Q: The target is the regulatory protein MarR from Marinomonas mediterranea, with this sequence: MNIKNFGFYITDIKRLMTREFSKGEQTLTPMQARALMYVARFEGIRQRELADRLDIQPIALVRLIDLLTSENLVERRADPSDRRAYRLYLKEDAAPTLEVLKDDVEAINSRALAALNDEEVEQLMYLIEKVHTSFSTPSDQ

The starting minibinder is: SLDTPDAILDRFDRLMDTGEIDGIIAAVKARAEAGSPEADRAYDLAWQALTHASEAQETGDREAFIEPLSDDDFRTLARLVQ

The predicted pose of the binder on its target:
Amino acid sequence: MNIKNFGFYITDIKRLMTREFSKGEQTLTPMQARALMYVARFEGIRQRELADRLDIQPIALVRLIDLLTSENLVERRADPSDRRAYRLYLKEDAAPTLEVLKDDVEAINSRALAALNDEEVEQLMYLIEKVHTSFSTPSDQ
Amino acid sequence: SLDTPDAILDRFDRLMDTGEIDGIIAAVKARAEAGSPEADRAYDLAWQALTHASEAQETGDREAFIEPLSDDDFRTLARLVQ
């Protein structure tokens, strides 16, 4: 059992996957694409929560969302419970961009896992999800 | 001497330009995560102010940001940026 390299493998696999994404013909940077996909997955997320999930500073998040808004991919809406807070939603025009991004991510995932057979992939996903759940704090979406 | 909404927002803009606002926001974030309801509201207000400062630079329309805020909201912003 060789757990001393666990952190290294996670970090380096992420780096390699990010490099593959950047080789594509995407108009969005990896961080812009991550932000868009997070909004798609967690529509209604508060800006401050998204900044925490992306692990970036508030001003960087504001600028990132301004760019996605200028591209007509997301919009800010006032929080119904506090009009001083903003929640993030997809615009309808985001759908083609998200479809391309999902396809690109799936192709990168398939390449990353290409050495594994179907049973190994299934077990890896089960184990990764178990570790992620244990390491994460449960949160309401 | 932060006694008008415009003066408060001007100070906010200057702190954004120098980067000093980041430390102020980090401090209020830490208090909000520690469970202070006052800090949680201040953190949300700081987020809203950042958003409008970024947008308002193109239009200069501060009235849309100012109108829905109470006097207590502006006192909170003044304390954050003084």

A: Every structure and binding outcome here comes from prediction, and none from measurement.

Q: What happens to affinity for the target when R41->I + E55->Q is introduced into the binder?

A: Predicted affinity falls sharply, and the variant has no reliable bound arrangement. Both positions lie in the binder's third helix. R41 sits near the target's R84, a like charge, while E55 forms a salt bridge with the target's R76. Isoleucine removes a possible repulsion and glutamine removes an attraction, but their effects cannot be separated. The starting sequence remains the working design.

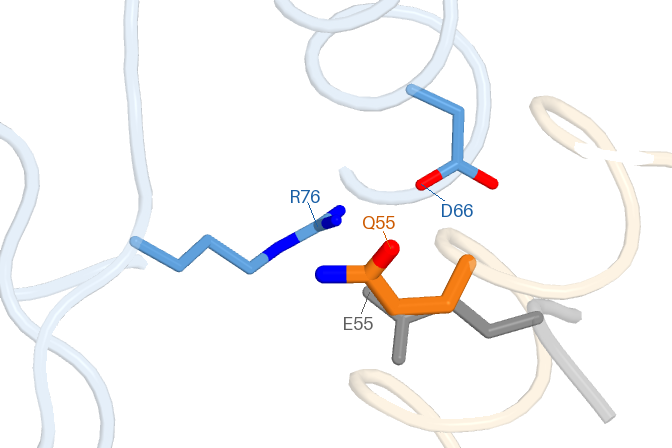
E55->Q near the target's D66 and R76, overlaid on the earlier pose, with the old side chain gray, the new one orange and target residues blue. The close-ups each come from a single predicted structure, whose polar contacts are dashed; some don't hold up in repeat predictions, and the text doesn't count them.

Q: Tell me whether K29->R + E33->R leaves the binder binding better or worse than the working design.

A: Much worse, by prediction, with no convincing docked structure. In the binder's second helix, K29 pairs with the target's D52, and E33 lies near that same acid. Two arginines look complementary on paper, so the contacts do not explain the loss.

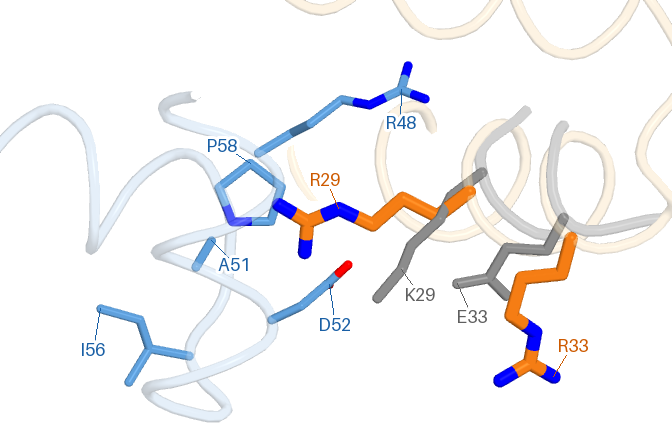
K29->R + E33->R overlaid on the earlier pose, with the target's R48, A51, D52, I56 and P58.

Q: Does D44->Q + H52->Y hurt binding?

A: Yes, it hurts predicted binding badly, and the binder's placement becomes uncertain. In the third helix, D44 bridges to the target's R46 and R48, though it also lies near the target's acidic D82. The binder's H52 hydrogen-bonds to the target's Y86 and rests against it. Glutamine gives up the charge and tyrosine changes the ring's size and bonding geometry, so either could be responsible.

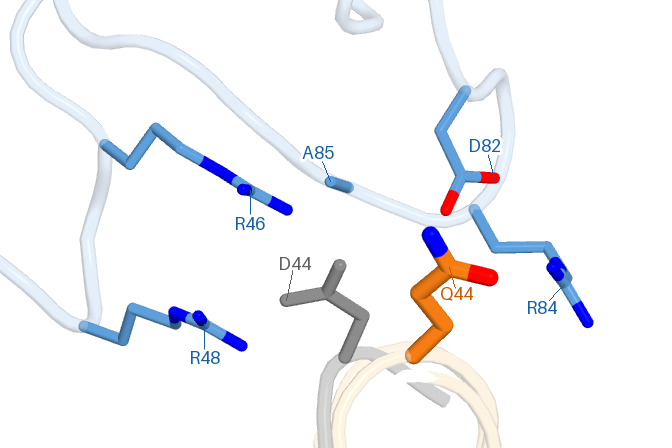
D44->Q overlaid on the earlier pose, among the target's R46, R48, D82, R84 and A85.

Q: What happens to binding if we go with S54->Y?

A: Modelled binding gets far weaker, and no dependable complex emerges. The binder's S54, in the third helix, hydrogen-bonds to the target's D66. Tyrosine also has a hydroxyl, but at the end of a large ring. With these neighbors, it may lose the serine's bond without finding a replacement fit.

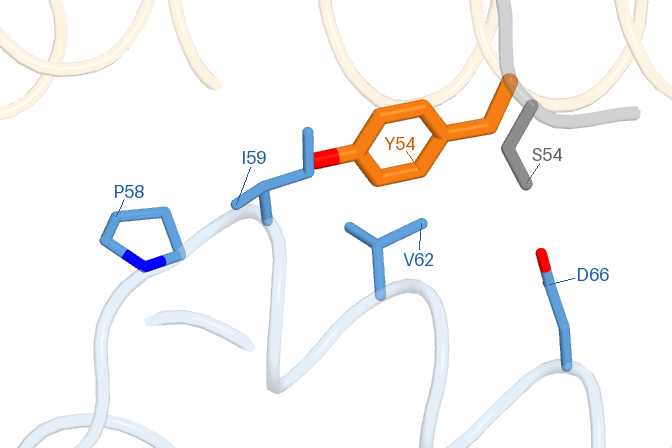
S54->Y overlaid on the earlier pose, beside the target's P58, I59, V62 and D66.

Q: Is D73->Y likely to hurt the interaction with the target?

A: Yes, the prediction is a large loss, with the binding mode unresolved. D73, in the binder's fifth helix, forms a salt bridge with R84 in a target loop. A neutral ring cannot supply that pairing, and since this is the only substitution, it suggests that the acid matters.

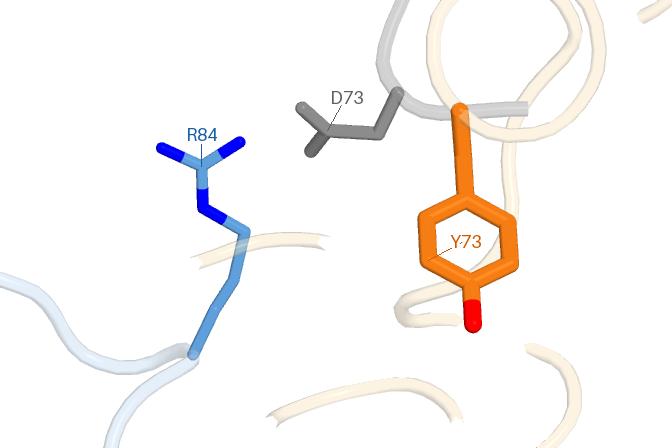
D73->Y overlaid on the earlier pose, next to the target's R84.

Q: What does E33->P + D40->N do to affinity?

A: Computed affinity drops steeply, and the binder has no well-defined position. The binder loses E33's like charge near the target's D52, but proline tends to disrupt helices. Asparagine, meanwhile, neutralizes the binder's D40, which bridges to the target's R48. Either a distorted second helix or the missing bridge could account for it.

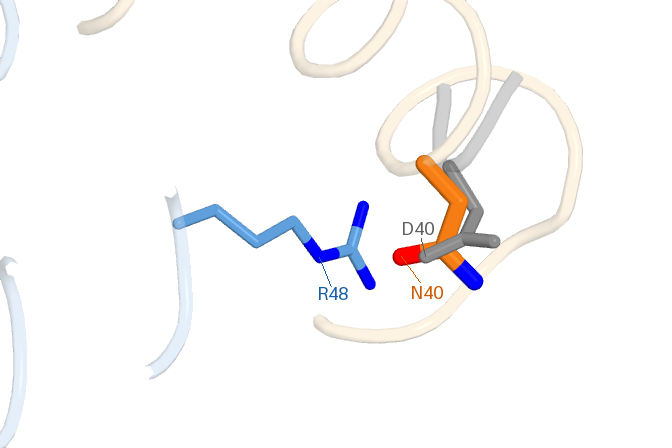
D40->N overlaid on the earlier pose, with the target's R48.

Q: Does Y43->L + V81->I leave binding better or worse?

A: Far worse in the prediction, which offers no trustworthy complex. The binder's Y43 lies against the target's R48, and leucine lacks the flat aromatic face that suits arginine. V81, in the binder's fifth helix, has no consistent target contact. That makes position 43 the likelier cause, though the pair does not prove it.

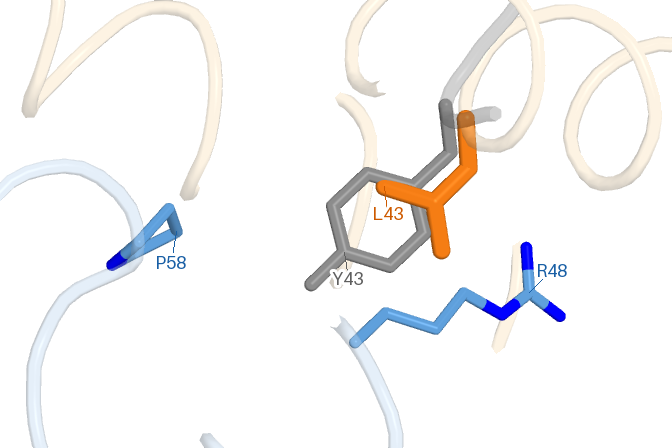
Y43->L overlaid on the earlier pose, near the target's R48 and P58.

Q: Does D22->N + Q48->F hurt binding?

A: No, it is predicted to help. In the binder's second helix, D22 only grazes the target's I59, whereas N22 rests against the target's Q57. The binder's Q48 touches the target's R84 and hydrogen-bonds to its backbone. F48 gives up that bond but lies against both R84 and Y86 of the target, plausible partners for an aromatic ring.

Elsewhere, the binder's I21 meets the target's I59, and the binder's E55 loses its bridge to the target's R76, so that bridge appears dispensable here. Neither substitution can take sole credit, and both enter the working design.

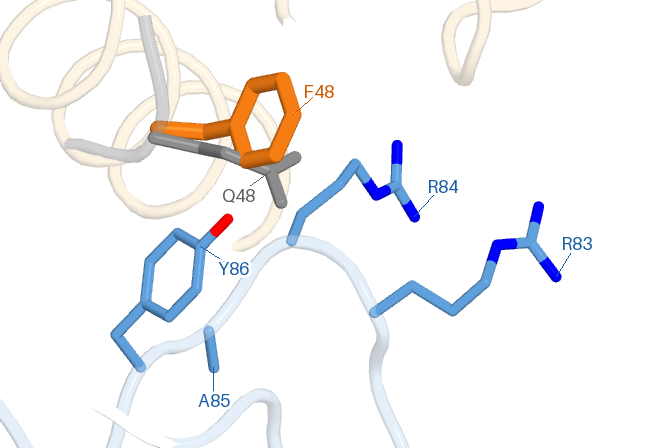
Q48->F beside the target's R83, R84, A85 and Y86.

Q: What happens to binding with G23->D?

A: Predicted binding improves. Neither glycine nor aspartate at this second-helix position keeps a contact with the target. However, the binder's neighboring N22 now touches the target's P58 and hydrogen-bonds to the backbone of the target's I59. Replacing flexible glycine may steady the helix and position N22, an indirect benefit. D23 is carried forward.

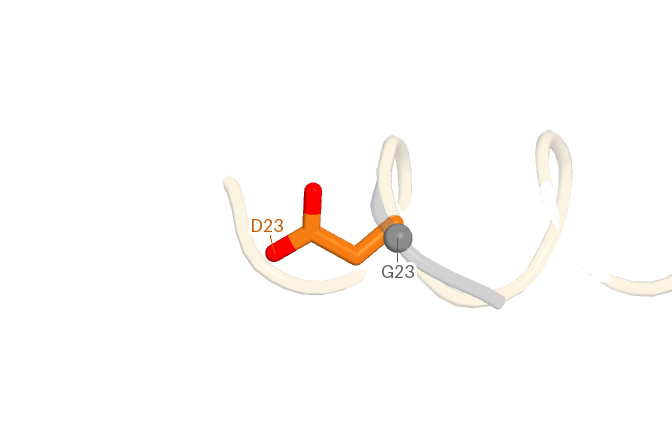
G23->D, with no target residue close enough to be drawn.

Q: Is K29->N + F48->Y likely to hurt the interaction?

A: Yes, heavily, according to the prediction, and the docking becomes unreliable. Asparagine is too short and lacks the charge to reproduce the binder's K29 bridge to the target's D52. Tyrosine adds a hydroxyl to the ring lying against the target's R84 and Y86, where it may not fit. The two possibilities remain entangled.

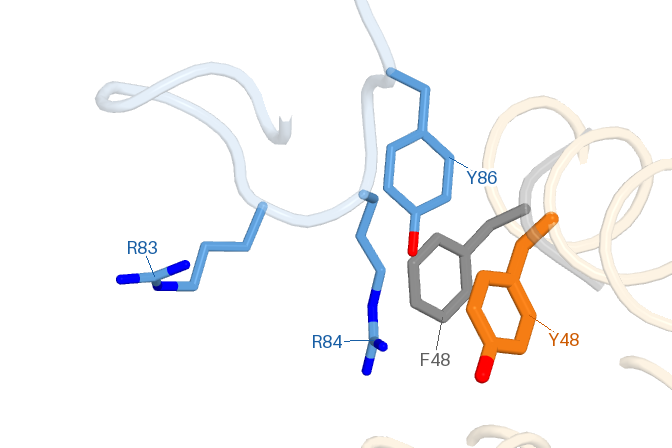
F48->Y overlaid on the earlier pose, with the target's R83, R84 and Y86.

Q: What happens to affinity when the binder gets I25->P + Q57->F?

A: Expected affinity falls a long way, with no credible bound structure. The binder's I25 makes a nonpolar contact with the target's P58, while the binder's Q57 only brushes the target's R63. Proline could spoil both the contact and the second helix, although the added bulk at position 57 cannot be ruled out.

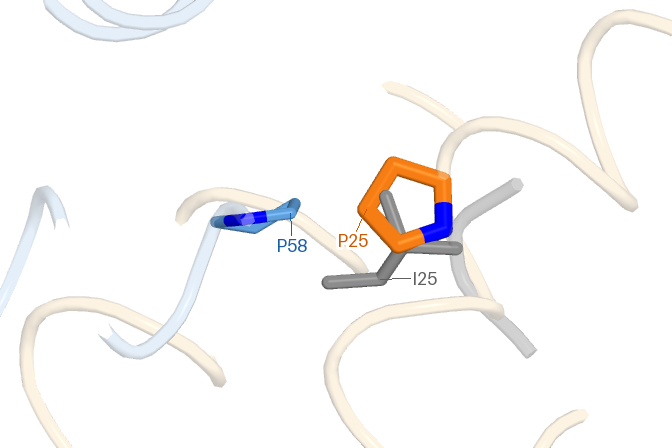
I25->P overlaid on the earlier pose, next to the target's P58.

Q: Tell me whether Y43->D makes binding better or worse.

A: Much worse, as modelled. The binder's D43 still touches the target's R48 and even adds a salt bridge to it. But the binder's D40 and D44 already serve that arginine, so a third acid may add little while sacrificing the ring's broad surface. Together with the leucine variant, this suggests a preference for an aromatic side chain.

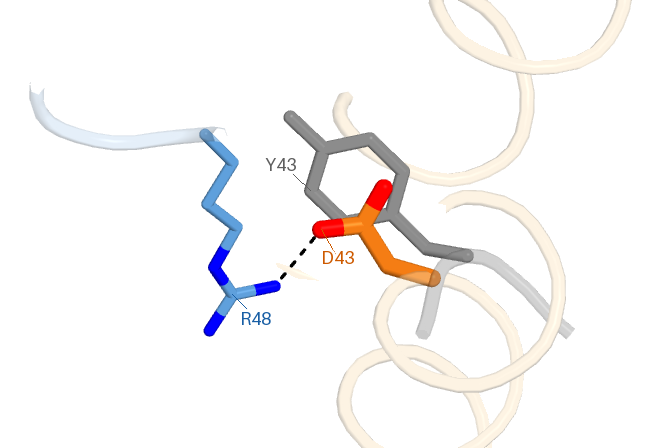
Y43->D beside the target's R48.

Q: Does S54->Y + E58->R hurt binding?

A: No, computed binding gets stronger. The binder's Y54 trades serine's hydrogen bond to the target's D66 for packing against the target's V62, R63 and D66. One helical turn along, the binder's R58 replaces a like charge near D66 with a salt bridge. The backbone of the binder's P68 also gains a hydrogen bond to the target's R83.

Tyrosine fares badly in the starting sequence, so context matters. Arginine may free position 54 for packing by taking over D66, but it is never tried alone, and positions 22, 23 and 48 have also changed. Both substitutions join the working design.

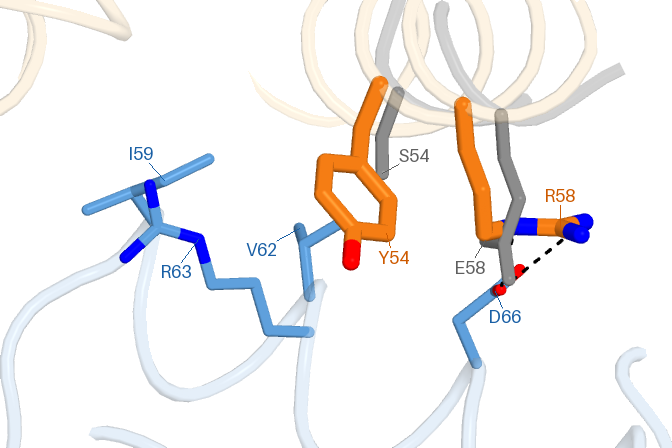
S54->Y + E58->R with the target's I59, V62, R63 and D66.

Q: What happens to binding if we go with L45->F + S70->Y?

A: Predicted binding is roughly unchanged. The binder's F45 rests on the target's R84 as leucine does, and Y70, in a binder loop, leans on the same arginine, which serine hardly reaches. The binder's D40 gains a backbone hydrogen bond with the target's R48, and the binder's Y54 reaches the target's I59. These additions bring no clear benefit, perhaps because R84 is already well covered, and the variant is not kept.

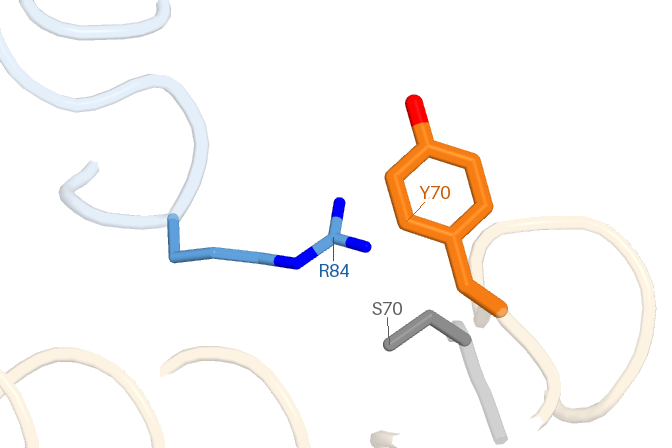
S70->Y next to the target's R84.

Q: Is N22->R + R58->V likely to hurt the interaction?

A: Yes, it is expected to hurt a great deal. The binder's R22 still touches the target's Q57, but loses asparagine's hydrogen bonds to Q57 and the target's I59 backbone, plus the contact with the target's P58. The binder's V58 loses the bridge to the target's D66 and finds no other partner. The binder's P68 also lets go of the target's R83, while the binder's L69 gains a contact with the target's R84. Losing polar links at both sites probably outweighs that gain.

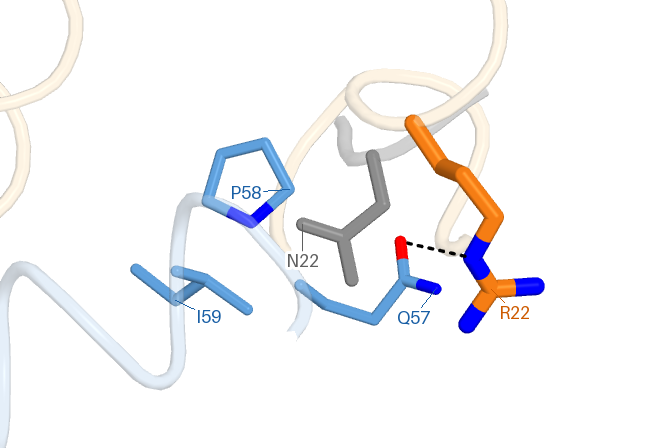
N22->R near the target's Q57, P58 and I59.

Q: How does affinity respond to D44->A + S70->T?

A: Predicted affinity plunges, leaving the complex ill-defined. Alanine removes the binder's D44 bridges to the target's R46 and R48, whereas threonine is a modest change at a position that scarcely meets the target's R84. Both variants lacking D44 fare badly, which points to the acid, although neither isolates it.

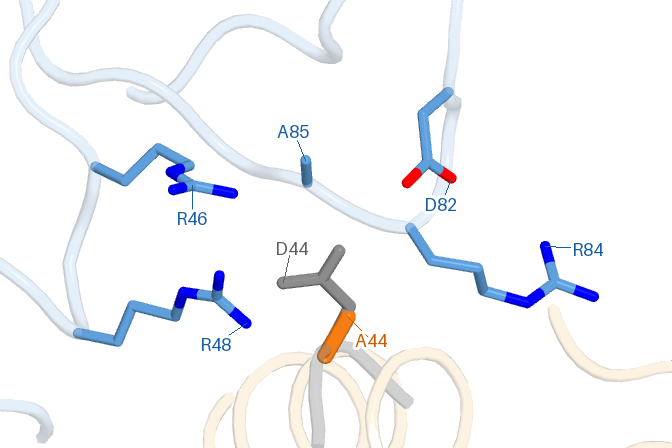
D44->A overlaid on the earlier pose, among the target's R46, R48, D82, R84 and A85.

Q: Is binding better or worse with L45->E?

A: Far worse, the prediction says, with no settled binding mode. The binder's L45 lies against the target's R84, so an acid might seem attractive. Yet phenylalanine is tolerated in the earlier pair and glutamate is not, suggesting that this position needs nonpolar surface, for the arginine or for the binder's own fold.

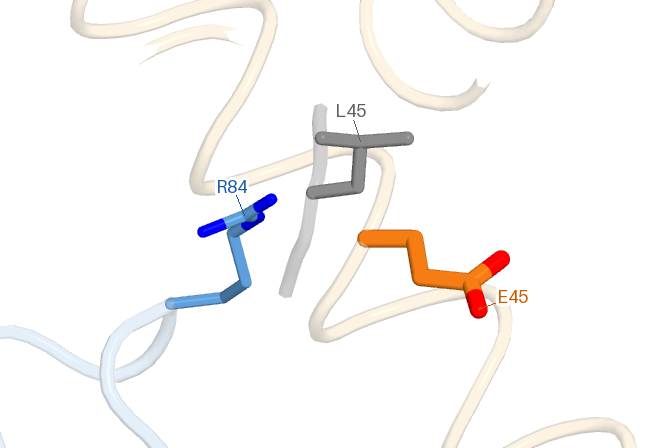
L45->E overlaid on the earlier pose, beside the target's R84.

Q: Does D40->E hurt binding?

A: No, modelled binding is essentially unchanged. The binder's E40 keeps aspartate's salt bridge to the target's R48, whose flexible side chain can presumably accommodate the extra length. The working design retains D40.

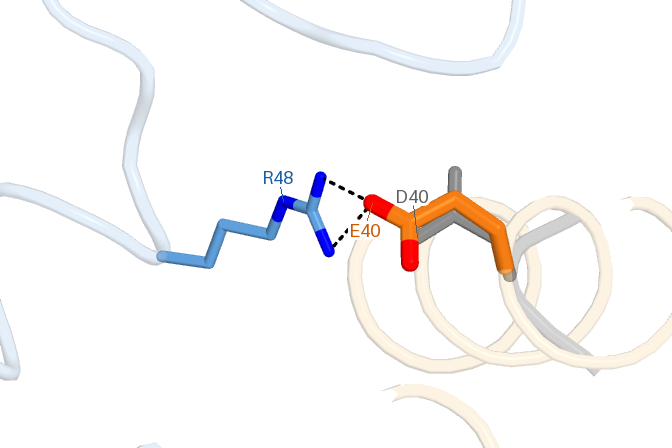
D40->E with the target's R48.

Q: What happens to binding with I25->T + L50->K?

A: It gets much weaker in the prediction, and the binder cannot be placed with confidence. The binder's I25 touches the target's P58, and the binder's L50 covers the target's P58, I59 and V62. Threonine and lysine bring polarity and charge to this nonpolar patch, a likely mismatch, though their shares are unknown.

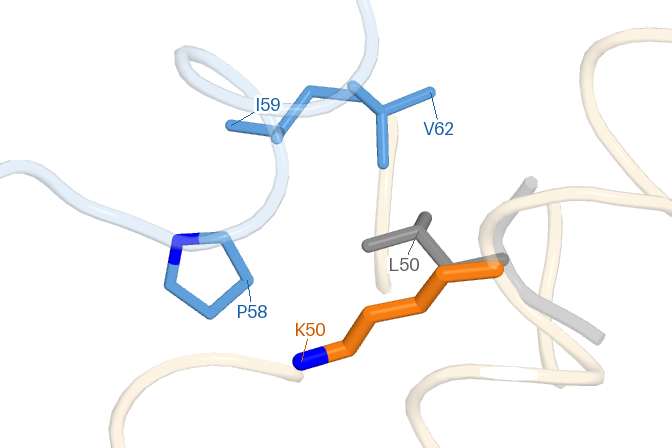
L50->K near the target's P58, I59 and V62.

Q: Which design comes out best overall?

A: The one carrying D22->N + G23->D + Q48->F + S54->Y + E58->R. It is predicted to bind far better than the start, with a confidently modelled interface.

Its sequence is: SLDTPDAILDRFDRLMDTGEINDIIAAVKARAEAGSPEADRAYDLAWFALTHAYEAQRTGDREAFIEPLSDDDFRTLARLVQ

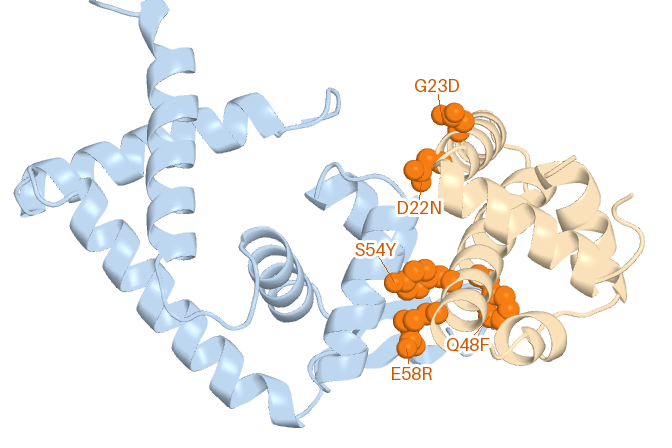
The final complex, with the target pale blue, the binder pale orange and side chains that differ from the start as orange spheres.

Q: What does this target want from a binder?

A: The predictions favor nonpolar cover for the target's P58, I59 and V62, supplied by the binder's M16, I25, W47 and L50. The binder's W47 spans the target's Q47, R48, A51, P58, L61 and V62, and the binder's T51 and H52 hydrogen-bond to the target's Q47 and Y86, respectively. M16, W47 and T51 are never varied, so their importance is inferred from contacts alone.

Around that center, the predictions favor acids at binder positions 40, 44 and 73 for the target's R46, R48 and R84, and basic side chains at 29 and 58 for the target's D52 and D66. The target's arginines also appear to want broad packing surfaces: aromatic rings at binder positions 43, 48 and 54, the last in the company of R58, and a nonpolar side chain at 45. The binder's N22 supplies hydrogen bonds around the target's Q57 and I59, apparently helped by D23.

They argue against proline in the second helix, polar side chains on the nonpolar patch, removing the acids at 40, 44 and 73, and trading a packing residue for an acid just because an arginine is nearby.